An aspartate on a surface loop of N-(5'-phosphoribosyl)anthranilate isomerase from Flavobacteriales offers a negative charge to an approaching binder, here a nanobody.

Target: MVIKVCGLNDINNINQLMNLNLDLMGLIFYNKSPRFFDLNFLPKSTKKYVGVFVNESIEVIKNKVRKYNLEYVQLHGDESKDFCEEISAFCKVIKAFRIDENFKMSETEIYSNHCKYYLFDTLTKSYGGSGEKFNWDVLLNYNHKKEFILSGGISLESTKEIVNIKKKLPKLIGIDINSKFEIIPGLKNTEKIKKFIKSIK

Starting nanobody: QVQLVESGGGLVQAEGSLRLSCLVSGDIDEIYRMGWYRQAPGKQREFVARIYILGITRYADSVRGRFTISKDNSKKTLYLQMGSLQPEDTAVYYCRLLSGGLYWGQGTQVTVSS

The predicted pose of the binder on its target:
Amino acid sequence: MVIKVCGLNDINNINQLMNLNLDLMGLIFYNKSPRFFDLNFLPKSTKKYVGVFVNESIEVIKNKVRKYNLEYVQLHGDESKDFCEEISAFCKVIKAFRIDENFKMSETEIYSNHCKYYLFDTLTKSYGGSGEKFNWDVLLNYNHKKEFILSGGISLESTKEIVNIKKKLPKLIGIDINSKFEIIPGLKNTEKIKKFIKSIK
Amino acid sequence: QVQLVESGGGLVQAEGSLRLSCLVSGDIDEIYRMGWYRQAPGKQREFVARIYILGITRYADSVRGRFTISKDNSKKTLYLQMGSLQPEDTAVYYCRLLSGGLYWGQGTQVTVSS
């Protein structure tokens, strides 16, 4: 199972995470995020970097891909299939969908040829909160071929649910963790992440 | 409308000290973190120091042990105490705020003579 840790903007965190059995490190380039990546370099890495963008221009995305040698561009806004196609010409694309219990999985079909993976963000939107997750039963409606990463409110307490839902979802290939594994936004709790990795892999 | 105004720059001899201030004003949402960046002539703007809302600090390797970031919430002011200054520290120093958006100050010049 692929493990992605998102919202990294601390060199000590990144250096510590390189020694763990994880696969992807996420950098958020959306400046309204409390986890906005704002350093001017990255350490050399044996792990793959993912740039996360929300409704950003192609020119900015291309510059970040080149500057940070990004392996993936994660499009987490309202980007069209045509935008995903344009990005795919120069970087692997992850298209994120913010889903709730009423989300129609057929909405993903037009993106299938323009991205490497889907990401399903199950974070329940709230006006005062974040990191709330809902019942993952909507994922059982997924019967498409594209492999996907599960994201949104995943915690140490989610481990049993992840193992169980994985048995029912052959296209679930990875888990994305962020806010439930922080000391504060943008500063990861690496010991908590280490425990999670051991419990999943 | 958030405004950041830096002050305290100037000319200083090598091994000297300066304290930069950044006054924050306007309608401020939740503050996630504040920091200092600098841009030397012909170079890109680079990270210097940051302070998170809970007081945790981080520094660029080039300034660790010589610079100290702090804040005074009652005065809405961010500080950078710079010690053991070297000619390589010559730059325009910018205050930055992350709070529902990204805000920059206009910069203050620091010049370190040998």

All structures and binding effects here come from computer prediction, not from laboratory tests. Numbering is sequential along each chain, with no antibody scheme applied.

That aspartate, the target's Asp38, initially forms salt bridges with the binder's Arg33, Arg50 and Arg96. Target loops carrying Asn9, Pro34 and Ile184 meet other residues of the binder's three binding loops, CDR1 to CDR3. Each round edits the binder and compares it with the reference, the best design so far.

## Round 1: Positions 32, 52 and 98

Is changing tyrosine 32 to asparagine, tyrosine 52 to tryptophan and leucine 98 to tryptophan a downgrade?

Result: Yes, a predicted downgrade. In the reference, Tyr32 (CDR1) and Leu98 (CDR3) rest against the target's Pro34, while Tyr52 (CDR2) touches Ile184 and hydrogen-bonds to Asn9. The variant has no reliable placement, and no single edit can be blamed.

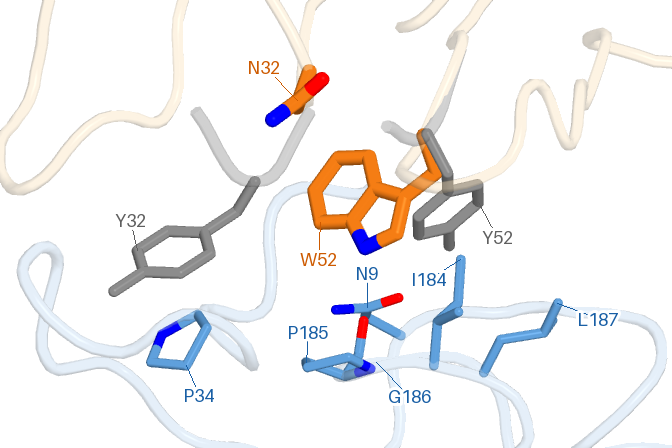
Tyrosine 52 to tryptophan and tyrosine 32 to asparagine, overlaid on the earlier pose near Asn9, Pro34 and Ile184, with old side chains gray, new ones orange and target residues blue. Here and below, any dashes link polar atoms that lie close in one sampled model; only those that persist from model to model count as bonds in the text.

## Round 2: Position 32

What does tyrosine 32 to aspartate do to target engagement?

Result: It probably weakens it, and the starting design stays. No dependable pose emerges. Trading a ring that covers the target's Pro34 for a short, charged group plausibly sacrifices nonpolar contact.

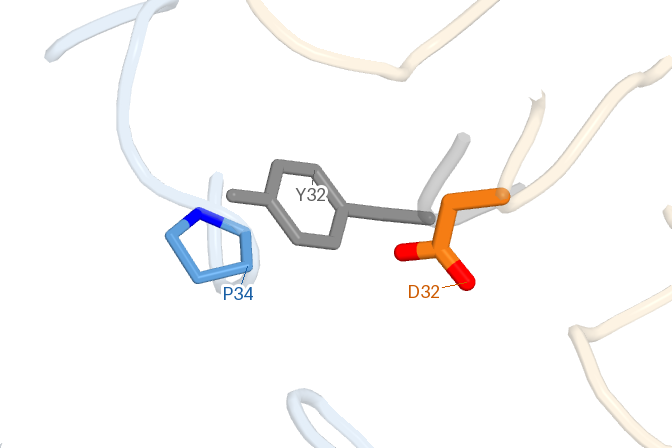
Tyrosine 32 to aspartate, overlaid on the earlier pose beside Pro34.

## Round 3: Positions 29, 52 and 98

Which way does affinity move with aspartate 29 to serine, tyrosine 52 to tryptophan and leucine 98 to tryptophan?

Result: Sharply upward in the prediction, and all three edits enter the reference. Trp52 gives up the hydrogen bond to the target's Asn9 but spreads across Ile184, Gly186 and Leu187. Trp98 extends beyond Pro34 to Lys32 and Ser33 and hydrogen-bonds to the backbone of Asn31 and Ser33. Broad rings may suit these loops, although this round cannot apportion credit. Position 29, in CDR1, has no lasting target contact before or after.

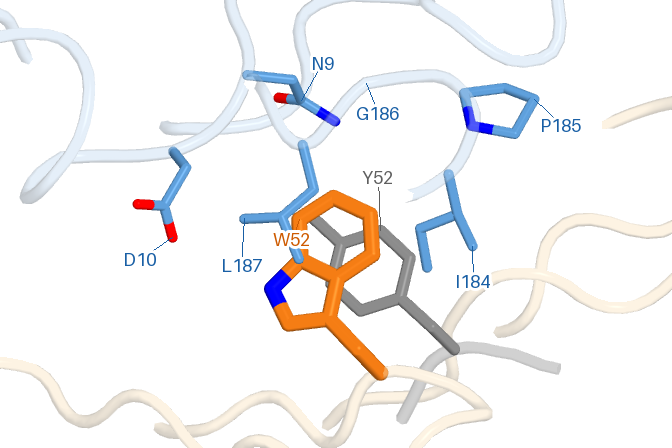
Tyrosine 52 to tryptophan, with the target's Asn9, Asp10 and Ile184 through Leu187.

## Round 4: Position 32

What is the likely effect of tyrosine 32 to proline?

Result: Likely a large loss in binding, so the edit is dropped. Tyr32 now lies against the target's Pro34 and Pro185, whereas the variant cannot be placed with confidence. Proline removes the aromatic ring and constrains the backbone, which may distort CDR1.

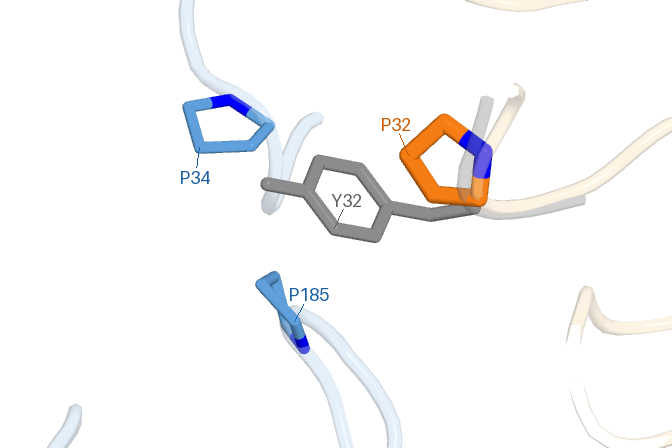
Tyrosine 32 to proline beside the target's Pro34 and Pro185.

## Round 5: Position 50

Does binding rise after arginine 50 to glutamate?

Result: No, predicted binding falls steeply, and the reference stands. Arg50, in CDR2, pairs with the target's Asp38 and hydrogen-bonds to the backbone of Asn9. Glutamate yields no trustworthy pose, presumably because it cannot replace those bonds and would repel Asp38.

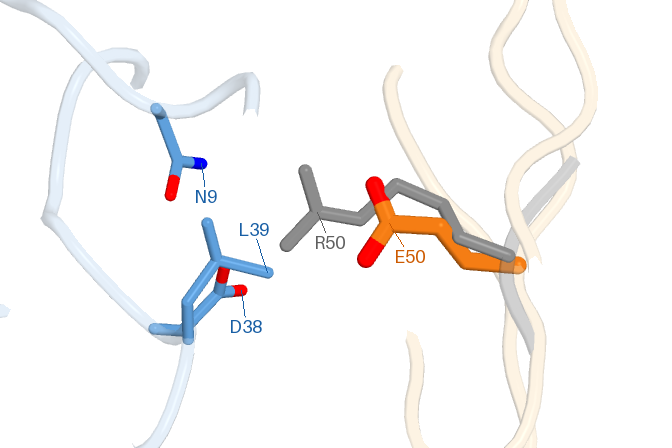
Arginine 50 to glutamate, overlaid on the earlier pose near Asn9, Asp38 and Leu39.

## Round 6: Position 32

Should tyrosine 32 to asparagine count as a downgrade?

Result: No, it is a predicted upgrade and is kept. Asn32 exchanges packing against two target prolines for a hydrogen bond to the backbone of Pro185, a job suited to its amide. The binder's Trp52 also reaches Asn9, while Trp98 lets go of Lys32.

This design differs from the round 1 variant only in having serine at position 29, so Ser29 matters in this combination. Its contacts do not explain why.

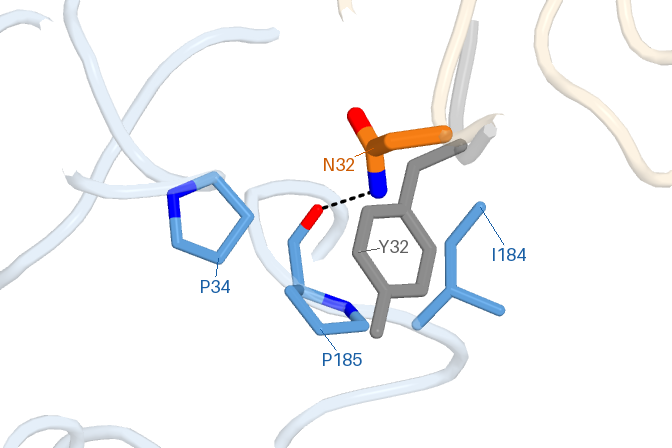
Tyrosine 32 to asparagine near the target's Pro34, Ile184 and Pro185.

## Round 7: Position 96

How does arginine 96 to serine affect target engagement?

Result: It probably strengthens it, and Ser96 joins the reference. Arg96, in CDR3, loses its salt bridge and packing with the target's Asp38, and serine makes no steady contact. Meanwhile, the binder's Trp52 gains a hydrogen bond to Asp10. With Arg33 and Arg50 already serving Asp38, another arginine may only add crowding and like-charge repulsion.

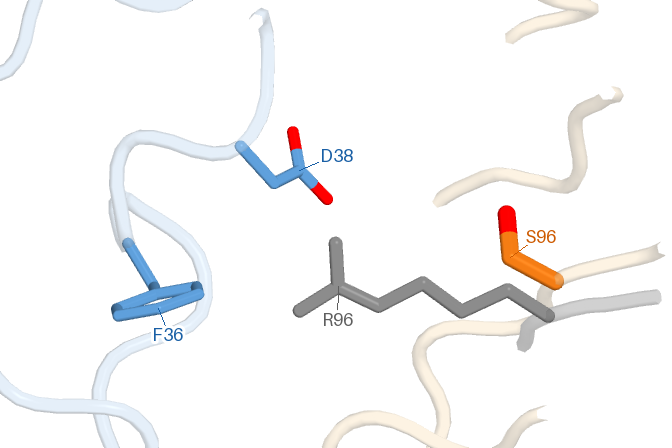
Arginine 96 to serine near the target's Phe36 and Asp38.

## Round 8: Position 33

In which direction does arginine 33 to methionine move affinity?

Result: Far downward, by prediction, so Arg33 stays. This CDR1 arginine pairs with the target's Asp38 and hydrogen-bonds to the backbone of Pro34 and Phe36. Methionine is long and flexible but offers neither charge nor side-chain hydrogen-bond donors, which may be why no convincing pose appears.

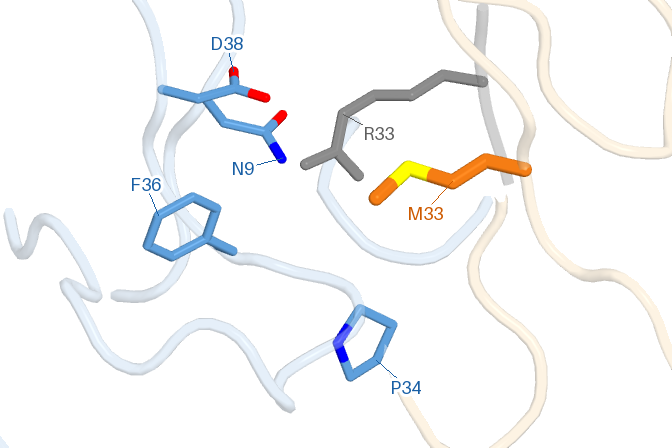
Arginine 33 to methionine near the target's Pro34, Phe36 and Asp38.

## Round 9: Position 102

What is likely to follow from leucine 102 to valine?

Result: Likely no real change in binding, and Leu102 is retained. Both side chains at this CDR3 position lean on the target's Phe36, suggesting that a smaller nonpolar group is enough.

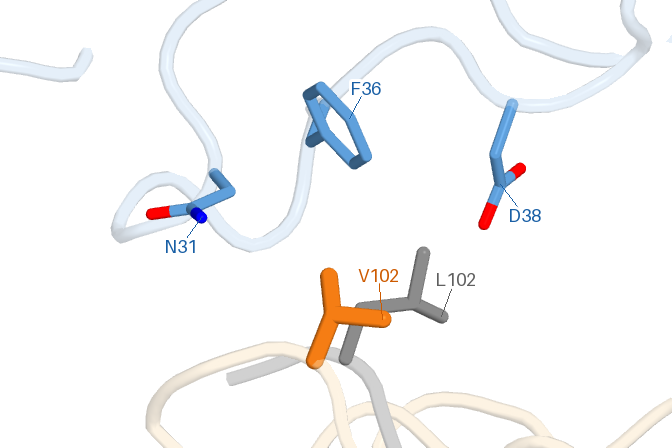
Leucine 102 to valine near the target's Asn31, Phe36 and Asp38.

## Round 10: Position 54

Does leucine 54 to phenylalanine raise binding?

Result: No, computed binding falls, and the edit is discarded. Either residue at this CDR2 position touches the target's Ile184, so the ring finds no new partner. The binder's Arg50 gains a hydrogen bond to Asn9, but Trp52 loses its bond to Asp10. The extra bulk may nudge the loop out of its best fit.

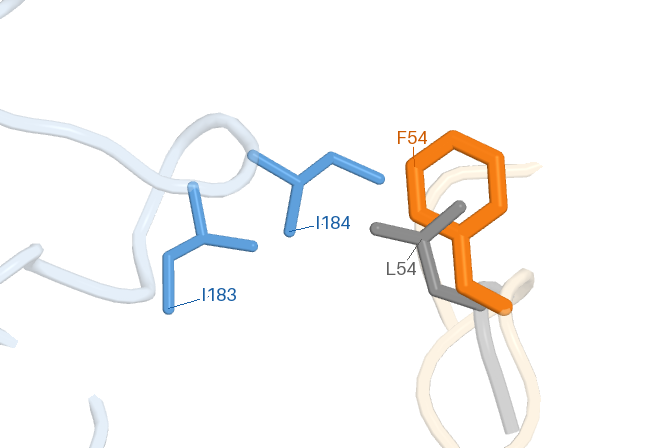
Leucine 54 to phenylalanine beside the target's Ile183 and Ile184.

## Round 11: Positions 32, 52 and 98

Is restoring asparagine 32 to tyrosine, tryptophan 52 to tyrosine and tryptophan 98 to leucine a downgrade?

Result: Yes, a large predicted downgrade, leaving the reference unchanged. Tyr32 and Leu98 touch only the target's Pro34, forfeiting the backbone hydrogen bonds to Pro185, Asn31 and Ser33. Tyr52 reaches only Ile184. Some contacts return elsewhere, including framework hydrogen bonds to the target's Asp38 and Asn40, but apparently do not compensate. Ser29 and Ser96 remain, so they cannot sustain the gains alone.

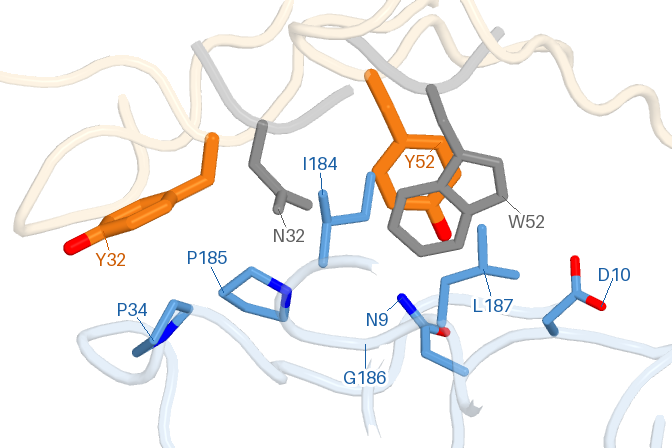
Tryptophan 52 to tyrosine and asparagine 32 to tyrosine, with the target's Asn9, Asp10, Pro34 and Ile184 through Leu187.

## Round 12: Position 50

What is the consequence of arginine 50 to threonine for target engagement?

Result: Probably much weaker engagement, so Arg50 remains. The variant has no credible pose. Threonine is neutral and seems too short to bridge the target's Asp38 and the Asn9 backbone, suggesting that repulsion is not the whole story in round 5.

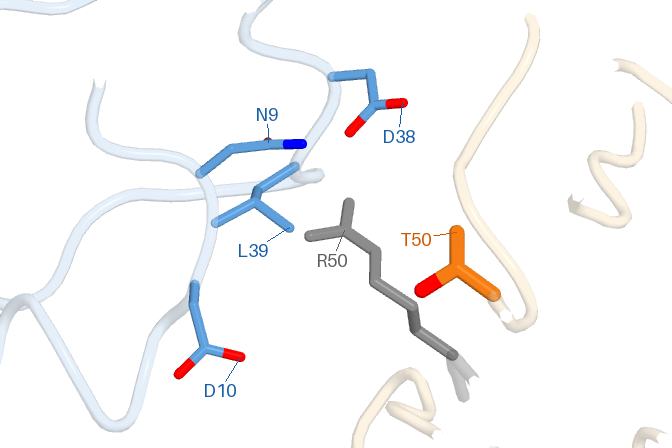
Arginine 50 to threonine near the target's Asn9, Asp10, Asp38 and Leu39.

## Round 13: Positions 32, 33 and 52

Where does affinity go with asparagine 32 to tyrosine, arginine 33 to leucine and tryptophan 52 to glycine?

Result: Steeply downward in the model, and none is adopted. The edits remove the side chains that bond to the target's Pro185, pair with Asp38 and span Asn9 to Leu187. No reliable pose remains, and their separate costs are unknown.

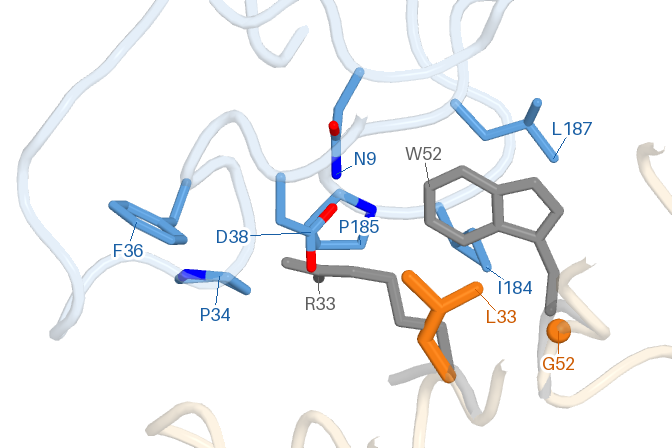
Tryptophan 52 to glycine and arginine 33 to leucine, overlaid on the earlier pose near Pro34, Asp38, Ile184 and Leu187.

## Round 14: Positions 33, 54 and 59

What is the likely effect of arginine 33 to lysine, leucine 54 to phenylalanine and tyrosine 59 to phenylalanine?

Result: Likely a large loss in binding, with an uncertain pose, so the reference holds. Lysine keeps the charge but lacks arginine's branched head, which bonds to the target's backbone as well as Asp38. That may matter, but Phe54 already fares worse alone, and the edit to Tyr59, a CDR2 residue without steady target contact, is not isolated.

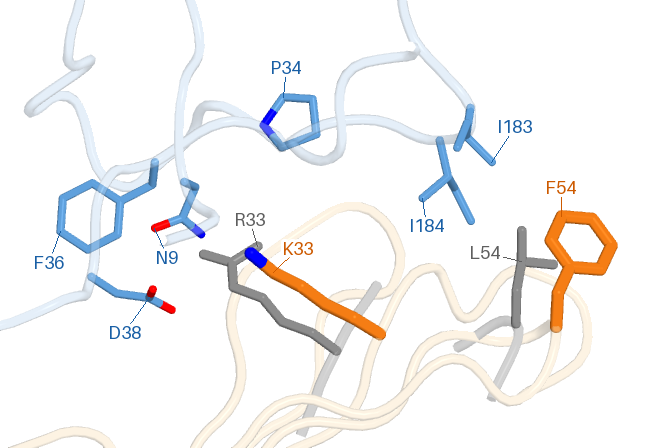
Arginine 33 to lysine and leucine 54 to phenylalanine near the target's Pro34, Phe36, Asp38 and Ile184.

## Round 15: Position 50

On the present reference, does binding rise after arginine 50 to glutamate?

Result: No, it is predicted to fall sharply, and the edit is set aside. The binder adopts a different pose, in which Glu50 pairs with the target's Arg66 in place of arginine's bonds to Asp38 and Asn9. A new salt bridge need not make up for the original arrangement.

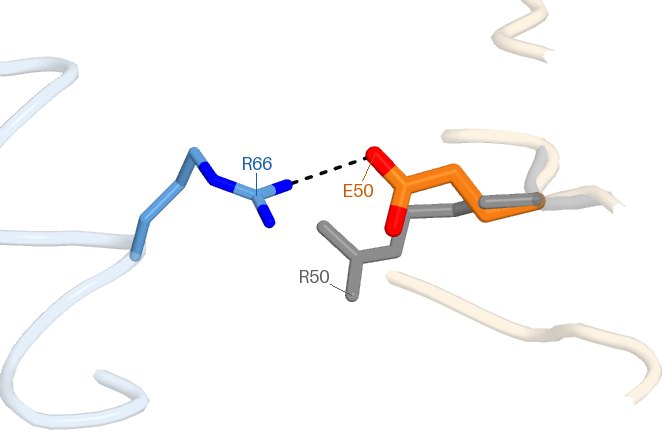
Arginine 50 to glutamate, with the old binder overlaid on the new pose near Arg66.

## What the target wants

The best design comes from round 7 and carries Ser29, Asn32, Trp52, Ser96 and Trp98. Its modelled interface is confident, and its predicted binding is far better than the start's.

Final nanobody: QVQLVESGGGLVQAEGSLRLSCLVSGDISEINRMGWYRQAPGKQREFVARIWILGITRYADSVRGRFTISKDNSKKTLYLQMGSLQPEDTAVYYCSLWSGGLYWGQGTQVTVSS

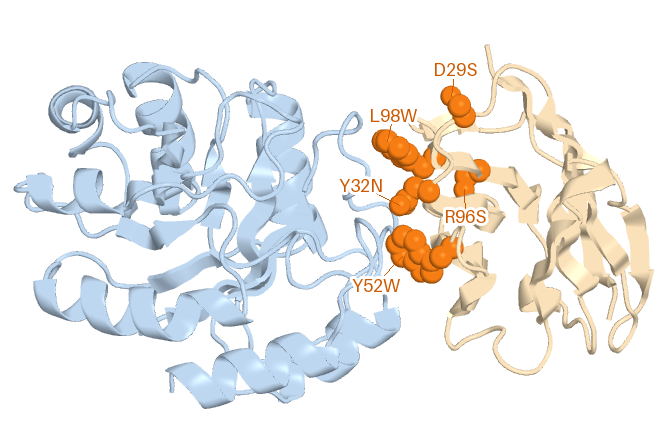
The final complex, with the target pale blue, the binder pale orange and changed side chains as orange spheres.

The predictions favor arginines at binder positions 33 and 50, each joining the target's Asp38 to nearby backbone, with a small serine at 96. They favor tryptophans at 52 and 98, tested only together, covering the target's loops around Ile184 and Pro34. Asn32 supplies a hydrogen bond to the Pro185 backbone and is favored when accompanied by Ser29. The binder's Arg58, never edited, pairs with Asp10.

At the edges, leucine suits position 54, and either leucine or valine serves at 102. The predictions argue against replacing Arg33 or Arg50, enlarging position 54 to phenylalanine, or placing proline or aspartate at 32.